Designing a nanobody against an ArsC/Spx/MgsR family protein

The starting design is a nanobody (VHH) modelled against helices, a strand and adjoining loops of an ArsC/Spx/MgsR family protein from Vitreoscilla.

Target: MKYRYYHNEACSKSRAALALLTAAGVSVECVRYLEQVPTAAEIVGLAQRLAVPVHELVRSNEAEYAEFAHIDVGDDAAWAAAIQAQPRLLQRPILLNDVSAVICRPPELALTWLAQQGHERA

Starting binder: EVQLVESGGGLVQPGGSLRLSCVGSGRGFSRYTVGWYRQAPGQEPEFLARINAAGLTGYADSVKGRFTISRDLAKSTVYLQMDYLKPEDTAVYYCNAFNGLTGAAAWGQGTQVTVSS

Co-folded model of the target and the binder:
């Protein structure tokens, strides 16, 4: 099963969740999204795996948010373009496969999500 | 908090069909990704299929073409249609729900499927 992980090395939660994945022996395709900026289509894909509007992926506490605050929160295309233009807006870390995703805040949610990939009772 | 109840298990002859239901209750069930799993005696648990709230589906290779997952959001129910059942499909079947924004998870109690002459 192929996993992708949206990572920010400056974010303590992103480092912690990646360490948990490594300790569990799980290999991920690591995307350093501030350097390898995701396309608007990839951002829509993240929102689809979470089944949320794209705006739910936006960090509204970033200074860059003000430039886009006029955009309708339901306008997924415009918000995906905003995140592509200012990738610091993207919530992280995000762990995903082809159908589902989890925002690893707190980092231990990476493990909870992994348990669903192999059967485990809660 | 979300709670899940499976139903639809039973005894079926080889080659037969069953439809399992997973009824979810509680706030926000419509936003959860729901999956089906099974565990036979002496075996590791096995992922079968999952569907998220946007309708994206994924299947284990072992059941592709025989099992179909679907979702009726109005009824808060996820179905697993199982066709061409084999004795190897005998197991307890569980549904699970996971919310990728909050990390909330729930498991059902399981429903027994027995495929035997």

All structures and binding effects here are model predictions, so experiments might show something different. Numbering is sequential along each chain and follows no antibody scheme.

In the binder's CDR1, Thr33 rests on target Ser100. In CDR2, Arg50, Asn52 and Leu56 gather around target Val99. CDR3 meets the target's strand at Val102 and Ile103 and the helix carrying Trp113 and Gln116. The binder's framework reaches target Gln116 through Tyr37, and the target's C-terminal tail through Tyr94 and Trp107. Each variant is compared with its parent, the best design so far.

1. Problem: Binder Thr57, in CDR2, only grazes target Val99. Does T57F help or hurt predicted binding? Solution: It helps, and this variant becomes the parent. Phe57 also only grazes Val99, so the contacts do not explain the gain.

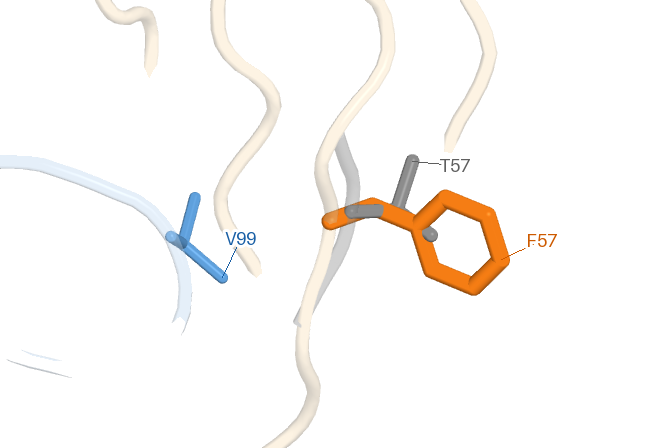
T57F beside target Val99, with the old side chain gray, the new one orange and target residues blue. Here and below, any dashes link polar atoms that lie close in one sampled model; the discussion ignores those that don't recur across predictions.

2. Problem: Binder Arg50 lies against target Val99 and hydrogen-bonds to Gln117, while binder Gly100, in CDR3, pairs backbone to backbone with target Ile103. Is predicted binding lost, kept or gained with R50Y/G100L? Solution: It declines sharply. The variant cannot be placed reliably on the target. Losing arginine's polar reach or crowding the backbone pairing could each be responsible.

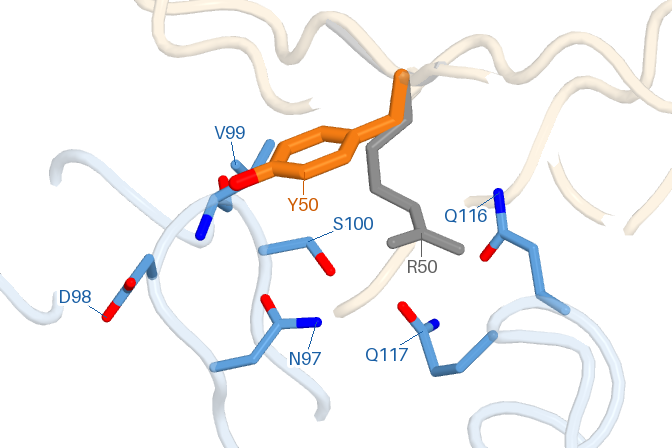
R50Y, laid onto the parent's pose, with target Asn97, Val99, Gln116 and Gln117.

3. Problem: Binder Arg31, in CDR1, hydrogen-bonds to the backbone of target Ala51, and Phe98, in CDR3, nestles among target Val102, Thr112, Trp113 and Gln116. Identify the impact of R31K/F98L. Solution: Predicted binding strength decreases. Lys31 finds no lasting partner, and Leu98 keeps only Trp113 and Gln116, although binder Thr33 gains a hydrogen bond to Gln116. Leucine probably fills this site less fully than a ring, but either substitution could carry the cost.

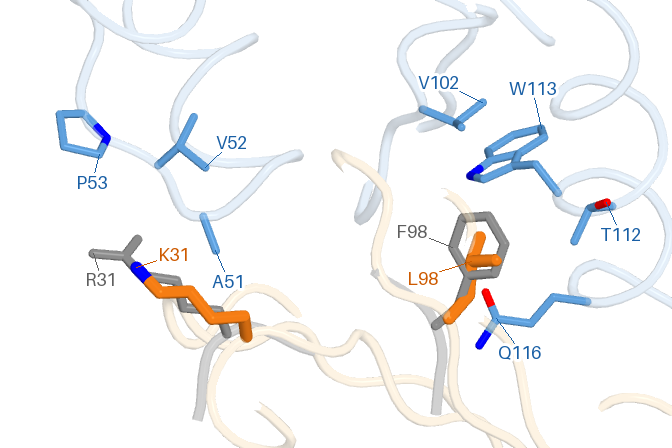
R31K/F98L with target Ala51, Val102, Thr112, Trp113 and Gln116.

4. Problem: Binder Ala53, in CDR2, brushes target Ala51, and Leu101, in CDR3, rests on target Val52 and Ile103. Does A53G/L101R help or hurt? Solution: It helps predicted binding, and both substitutions join Phe57 in the parent. Gly53 still brushes Ala51. Arg101 gives up Ile103, keeps Val52 and forms a salt bridge with target Glu56. Binder Arg31 also switches from Ala51 to Glu56. In the framework, Phe47 gains contact with target Glu120, while Tyr37 stops packing against Gln116. Charge pairing plausibly drives the gain, though Gly53 may contribute.

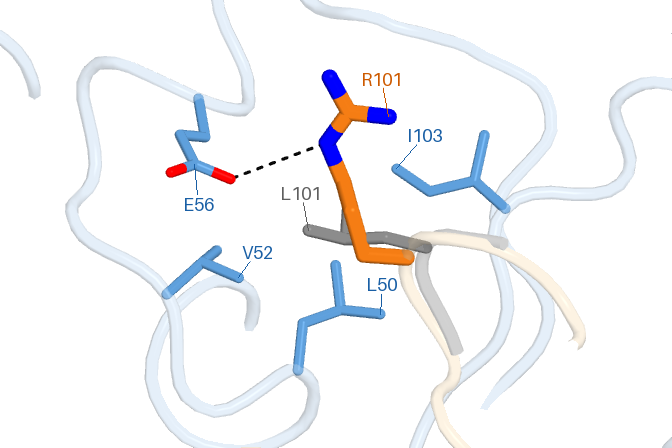
L101R with target Leu50, Val52, Glu56 and Ile103.

5. Problem: In CDR2, Asn52 hydrogen-bonds to the backbones of target Gln48, Arg49 and Val99, and binder Ala54 touches Gln48. Is binding lost or retained with N52F/A54I? Solution: Predicted binding falls steeply, and no dependable pose emerges. A phenyl ring cannot replace the amide's hydrogen bonds, which is a likely cause, although the bulkier isoleucine may also crowd the site.

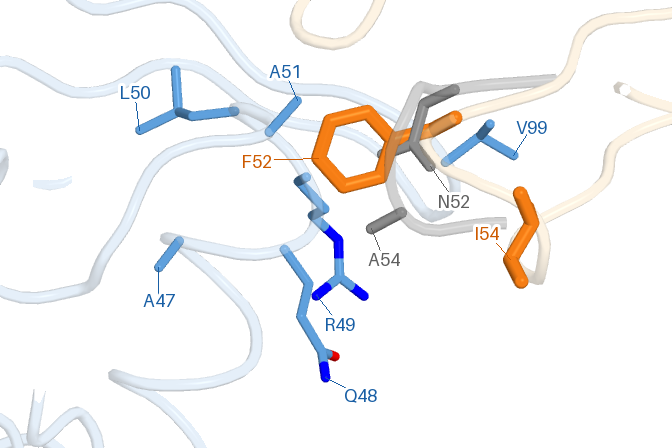
N52F/A54I with target Gln48, Arg49 and Val99.

6. Problem: Binder Gly100 shares a backbone hydrogen bond with target Ile103. Identify the impact of G100L alone. Solution: Computed binding strength drops greatly, leaving the binder's placement uncertain. Glycine probably allows a close approach or backbone shape that leucine cannot. This substitution could by itself account for the loss in variant 2, so the effect of R50Y is unknown.

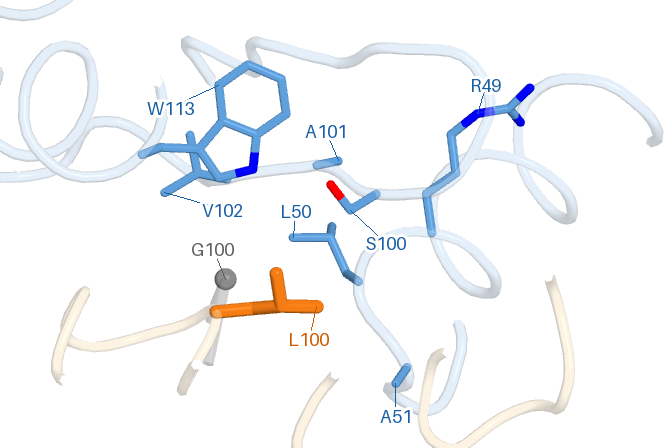
G100L with target Leu50, Ala101, Val102 and Trp113.

7. Problem: Binder Leu56, in CDR2, lies across target Gln48, Arg49 and Val99. Does L56F help or hurt predicted binding? Solution: Neither, and the parent stays. Phe56 covers the same residues, while binder Phe47 leaves target Glu120. The patch seems to accept a phenyl ring without rewarding it.

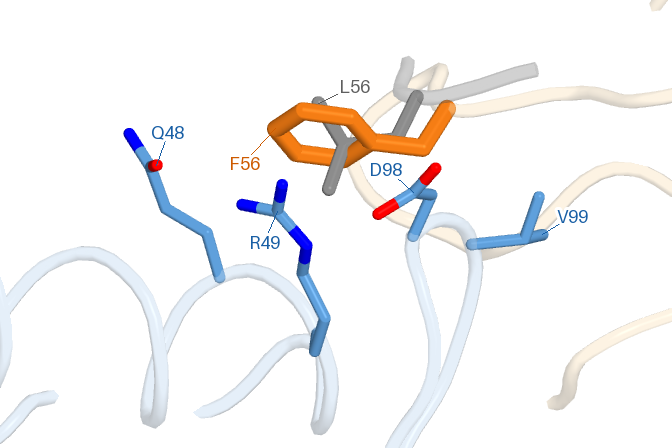
L56F with target Gln48, Arg49, Asp98 and Val99.

8. Problem: Binder Ala97, in CDR3, has no persistent target contact. Is binding lost, kept or gained with A97D? Solution: Modelled binding declines severely. Asp97 has no partner either. Elsewhere, despite some new packing, binder Arg31 loses its salt bridge and Asn52 its bond to target Gln48. Position 97 may face into the nanobody, where a charge could distort the loop.

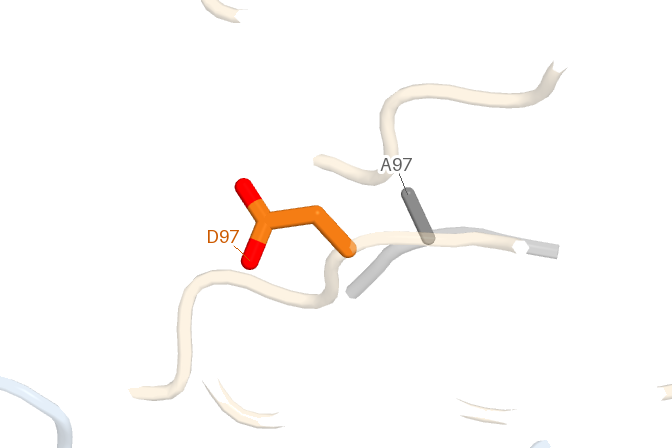
A97D, with no target residue near enough to draw.

9. Problem: Binder Phe57 lightly touches target Val99. Identify the impact of F57Y. Solution: Predicted binding strength is essentially unaffected, so the parent keeps Phe57. Tyr57 makes the same glancing contact, and its hydroxyl apparently adds nothing useful.

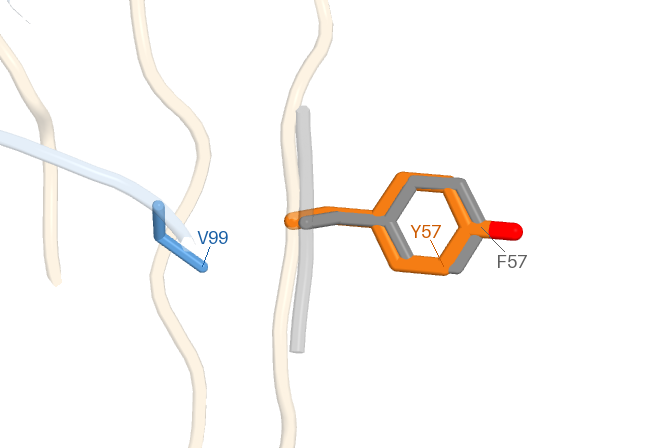
F57Y beside target Val99.

10. Problem: In CDR3, Gly100 bonds to the backbone of target Ile103, and binder Thr102 skims target Leu109. Does G100L/T102D help or hurt? Solution: It hurts predicted binding badly, and the model finds no convincing pose. G100L alone does the same, so Asp102 offers no rescue, and its own effect is hidden.

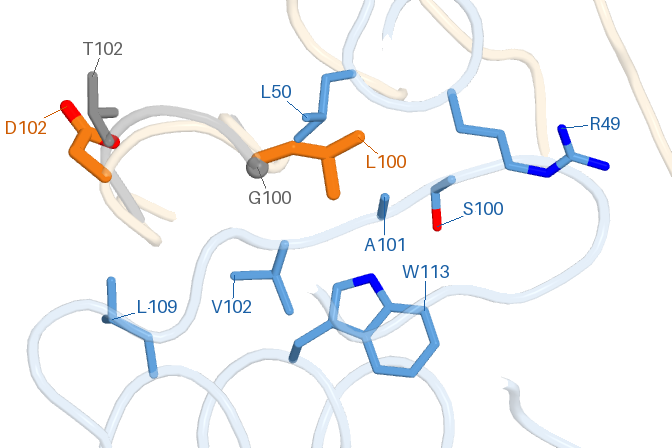
G100L/T102D, laid onto the parent's pose, with target Val102, Leu109 and Trp113.

11. Problem: Binder Arg31 pairs with target Glu56, and binder Arg50 contacts target Val99 and Gln117. Is binding lost or retained with R31W/R50K? Solution: Predicted binding declines. Trp31 merely brushes target Leu50 and Ala51, and binder Phe47 leaves target Glu120. Lys50 keeps both partners and adds hydrogen bonds to target Asn97 and Ser100. The missing salt bridge therefore seems the likelier cause, though neither substitution is tested alone.

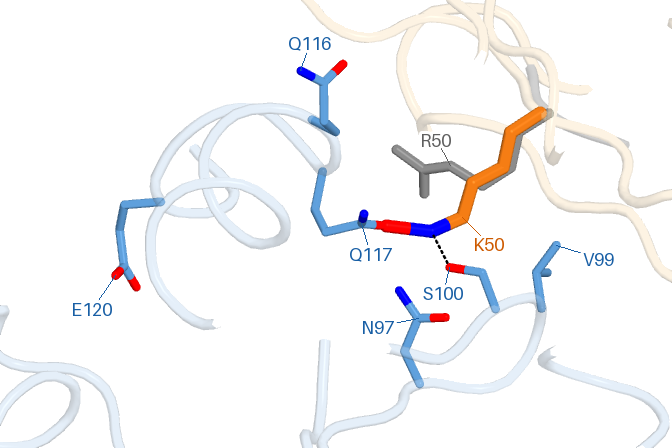
R50K with target Asn97, Val99, Ser100 and Gln117.

12. Problem: Binder Leu56 covers target Gln48, Arg49 and Val99, and binder Phe98 sits among target Val102, Thr112, Trp113 and Gln116. Identify the impact of L56W/F98Q. Solution: Expected binding strength decreases. The binder shifts, Trp56 trades Val99 for target Gly45, and Gln98 makes only faint contacts. Binder Arg31 moves from target Glu56 to Ala51 and Val52. A polar amide probably replaces the ring poorly, but tryptophan's bulk may matter too.

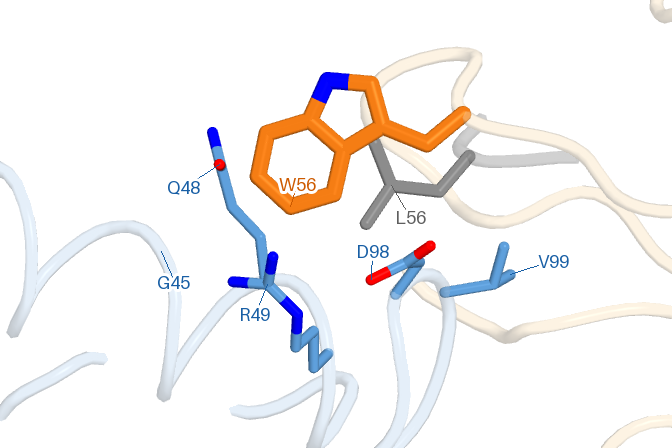
L56W with target Gly45, Gln48, Arg49 and Val99.

13. Problem: Binder Gly53 and Phe57 just reach target Ala51 and Val99, respectively. Does G53A/F57T, which restores their starting identities, help or hurt? Solution: It hurts predicted binding greatly. Both light contacts persist, yet binder Asn52 loses its bonds to target Gln48 and Arg49, and binder Arg31 loses its salt bridge. One or both positions may act by shaping CDR2, and Arg101 does not sustain the gains on its own.

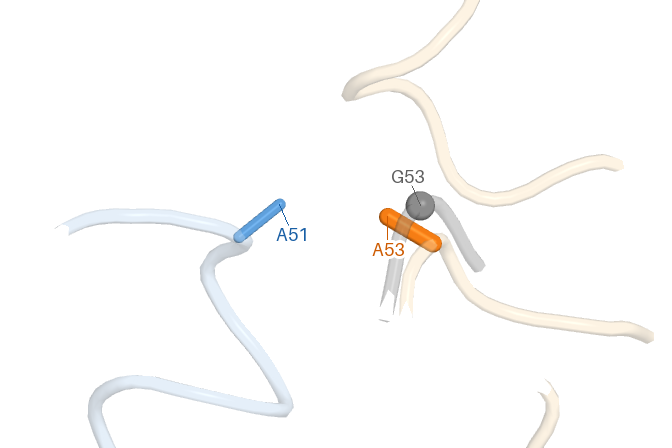
G53A beside target Ala51.

14. Problem: In CDR3, Asn96 hydrogen-bonds to target Gln116, while binder Arg101 engages target Val52 and Glu56. Is binding lost, kept or gained with N96L/R101N? Solution: Computed binding falls sharply. Leu96 touches Gln116 without a hydrogen bond, and Asn101 turns to target Leu50, bonding to its backbone. These contacts apparently cannot repay the lost hydrogen bond and salt bridge, whose separate costs are unresolved.

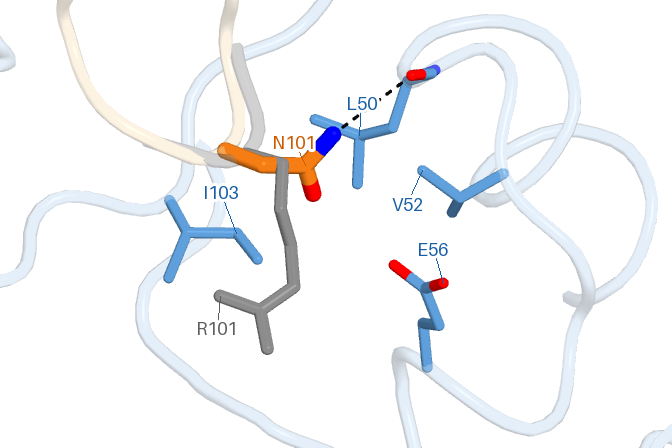
R101N with target Leu50, Val52, Glu56 and Ile103.

15. Problem: Binder Phe98 spans target Val102, Thr112, Trp113 and Gln116, and binder Gly100 pairs with target Ile103. Identify the impact of F98H/G100N. Solution: Predicted binding strength decreases greatly. His98 retains only Trp113 and Gln116, and Asn100 bonds to the backbone of target Ala101 instead of Ile103. In CDR1, Arg31 loses its salt bridge and Thr33 leaves target Ser100. A smaller, more polar ring and a side chain at 100 may both spoil the fit.

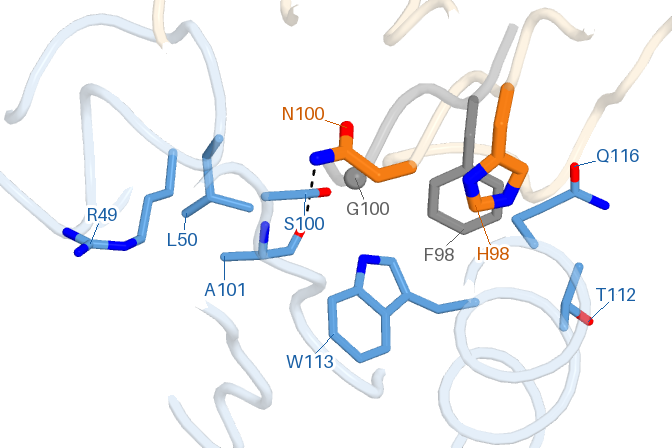
F98H/G100N with target Ala101, Thr112, Trp113 and Gln116.

16. Problem: Binder Leu56 rests against target Gln48, Arg49 and Val99. Does L56W alone help or hurt? Solution: It hurts predicted binding. Trp56 keeps those partners and adds target Gly45, but binder Asn52 loses its bonds to Gln48 and Arg49. Since phenylalanine is tolerated here, the larger indole probably props CDR2 away from the target's backbone.

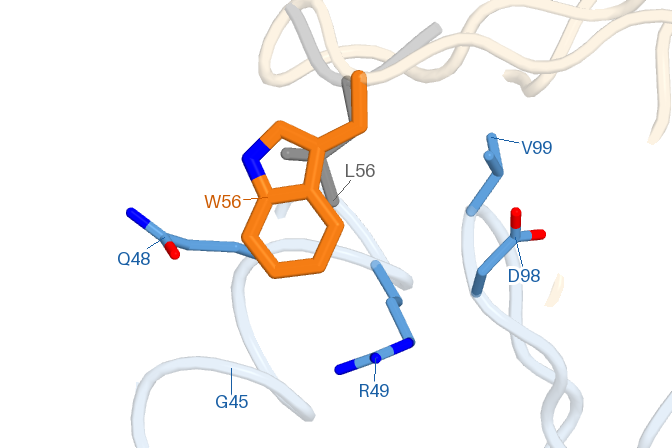
L56W with target Gly45, Gln48, Arg49, Asp98 and Val99.

17. Problem: Binder Ala97 lacks a regular partner on the target. Is binding lost or retained with A97P? Solution: Modelled binding declines steeply. Pro97 also lacks a partner, but the pose shifts, separating binder Arg31, Thr33 and Phe47 from target Glu56, Ser100 and Glu120, respectively. Proline restricts the backbone and removes its amide hydrogen. Together with A97D, this suggests that alanine supports the shape of CDR3.

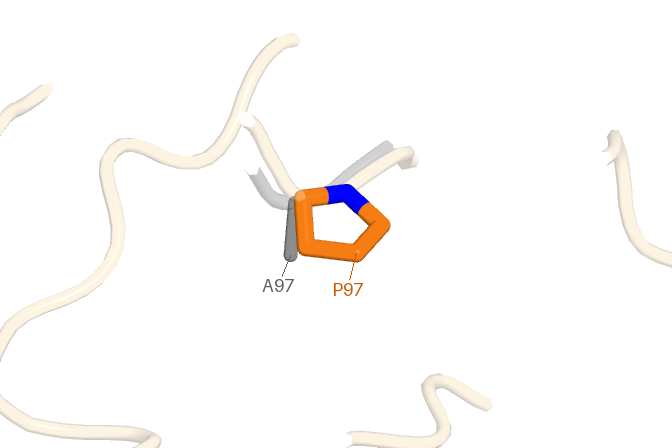
A97P, with the parent laid onto the new pose and no target residue near enough to draw.

The best design is variant 4, which carries T57F/A53G/L101R. It is predicted to bind far better than the start, and its interface is modelled with confidence.

Final binder: EVQLVESGGGLVQPGGSLRLSCVGSGRGFSRYTVGWYRQAPGQEPEFLARINGAGLFGYADSVKGRFTISRDLAKSTVYLQMDYLKPEDTAVYYCNAFNGRTGAAAWGQGTQVTVSS

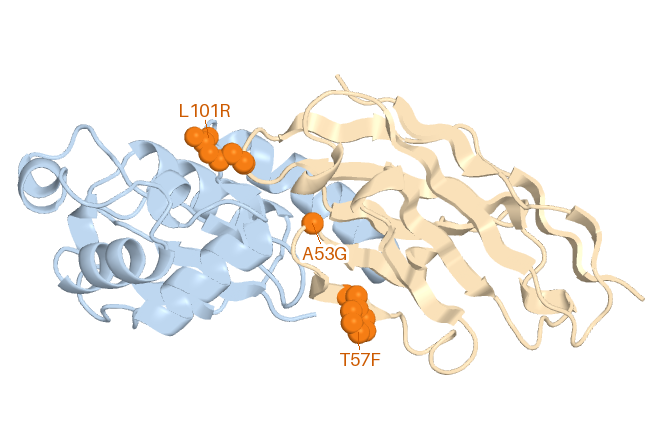
The final complex, with the target pale blue, the binder pale orange and side chains that differ from the start as orange spheres.

The predictions favor a binder that holds the target's backbone through a small amide at position 52 and glycine at 100, with arginines at 31 and 101 facing target Glu56. They also favor binder Phe98 beside target Trp113, and hydrogen-bonding side chains at 50 and 96 for target Gln117 and Gln116. Of these preferences, only Gly100 is tested by a single substitution; the rest are inferred from contacts and paired changes.

Around that core, the binder does best in the models with leucine or phenylalanine at 56, phenylalanine or tyrosine at 57, alanine at 97 and possibly glycine at 53. The predictions argue against a side chain at 100, aspartate or proline at 97, tryptophan at 56, and extra packing that comes at the expense of backbone hydrogen bonds or the salt bridges to target Glu56.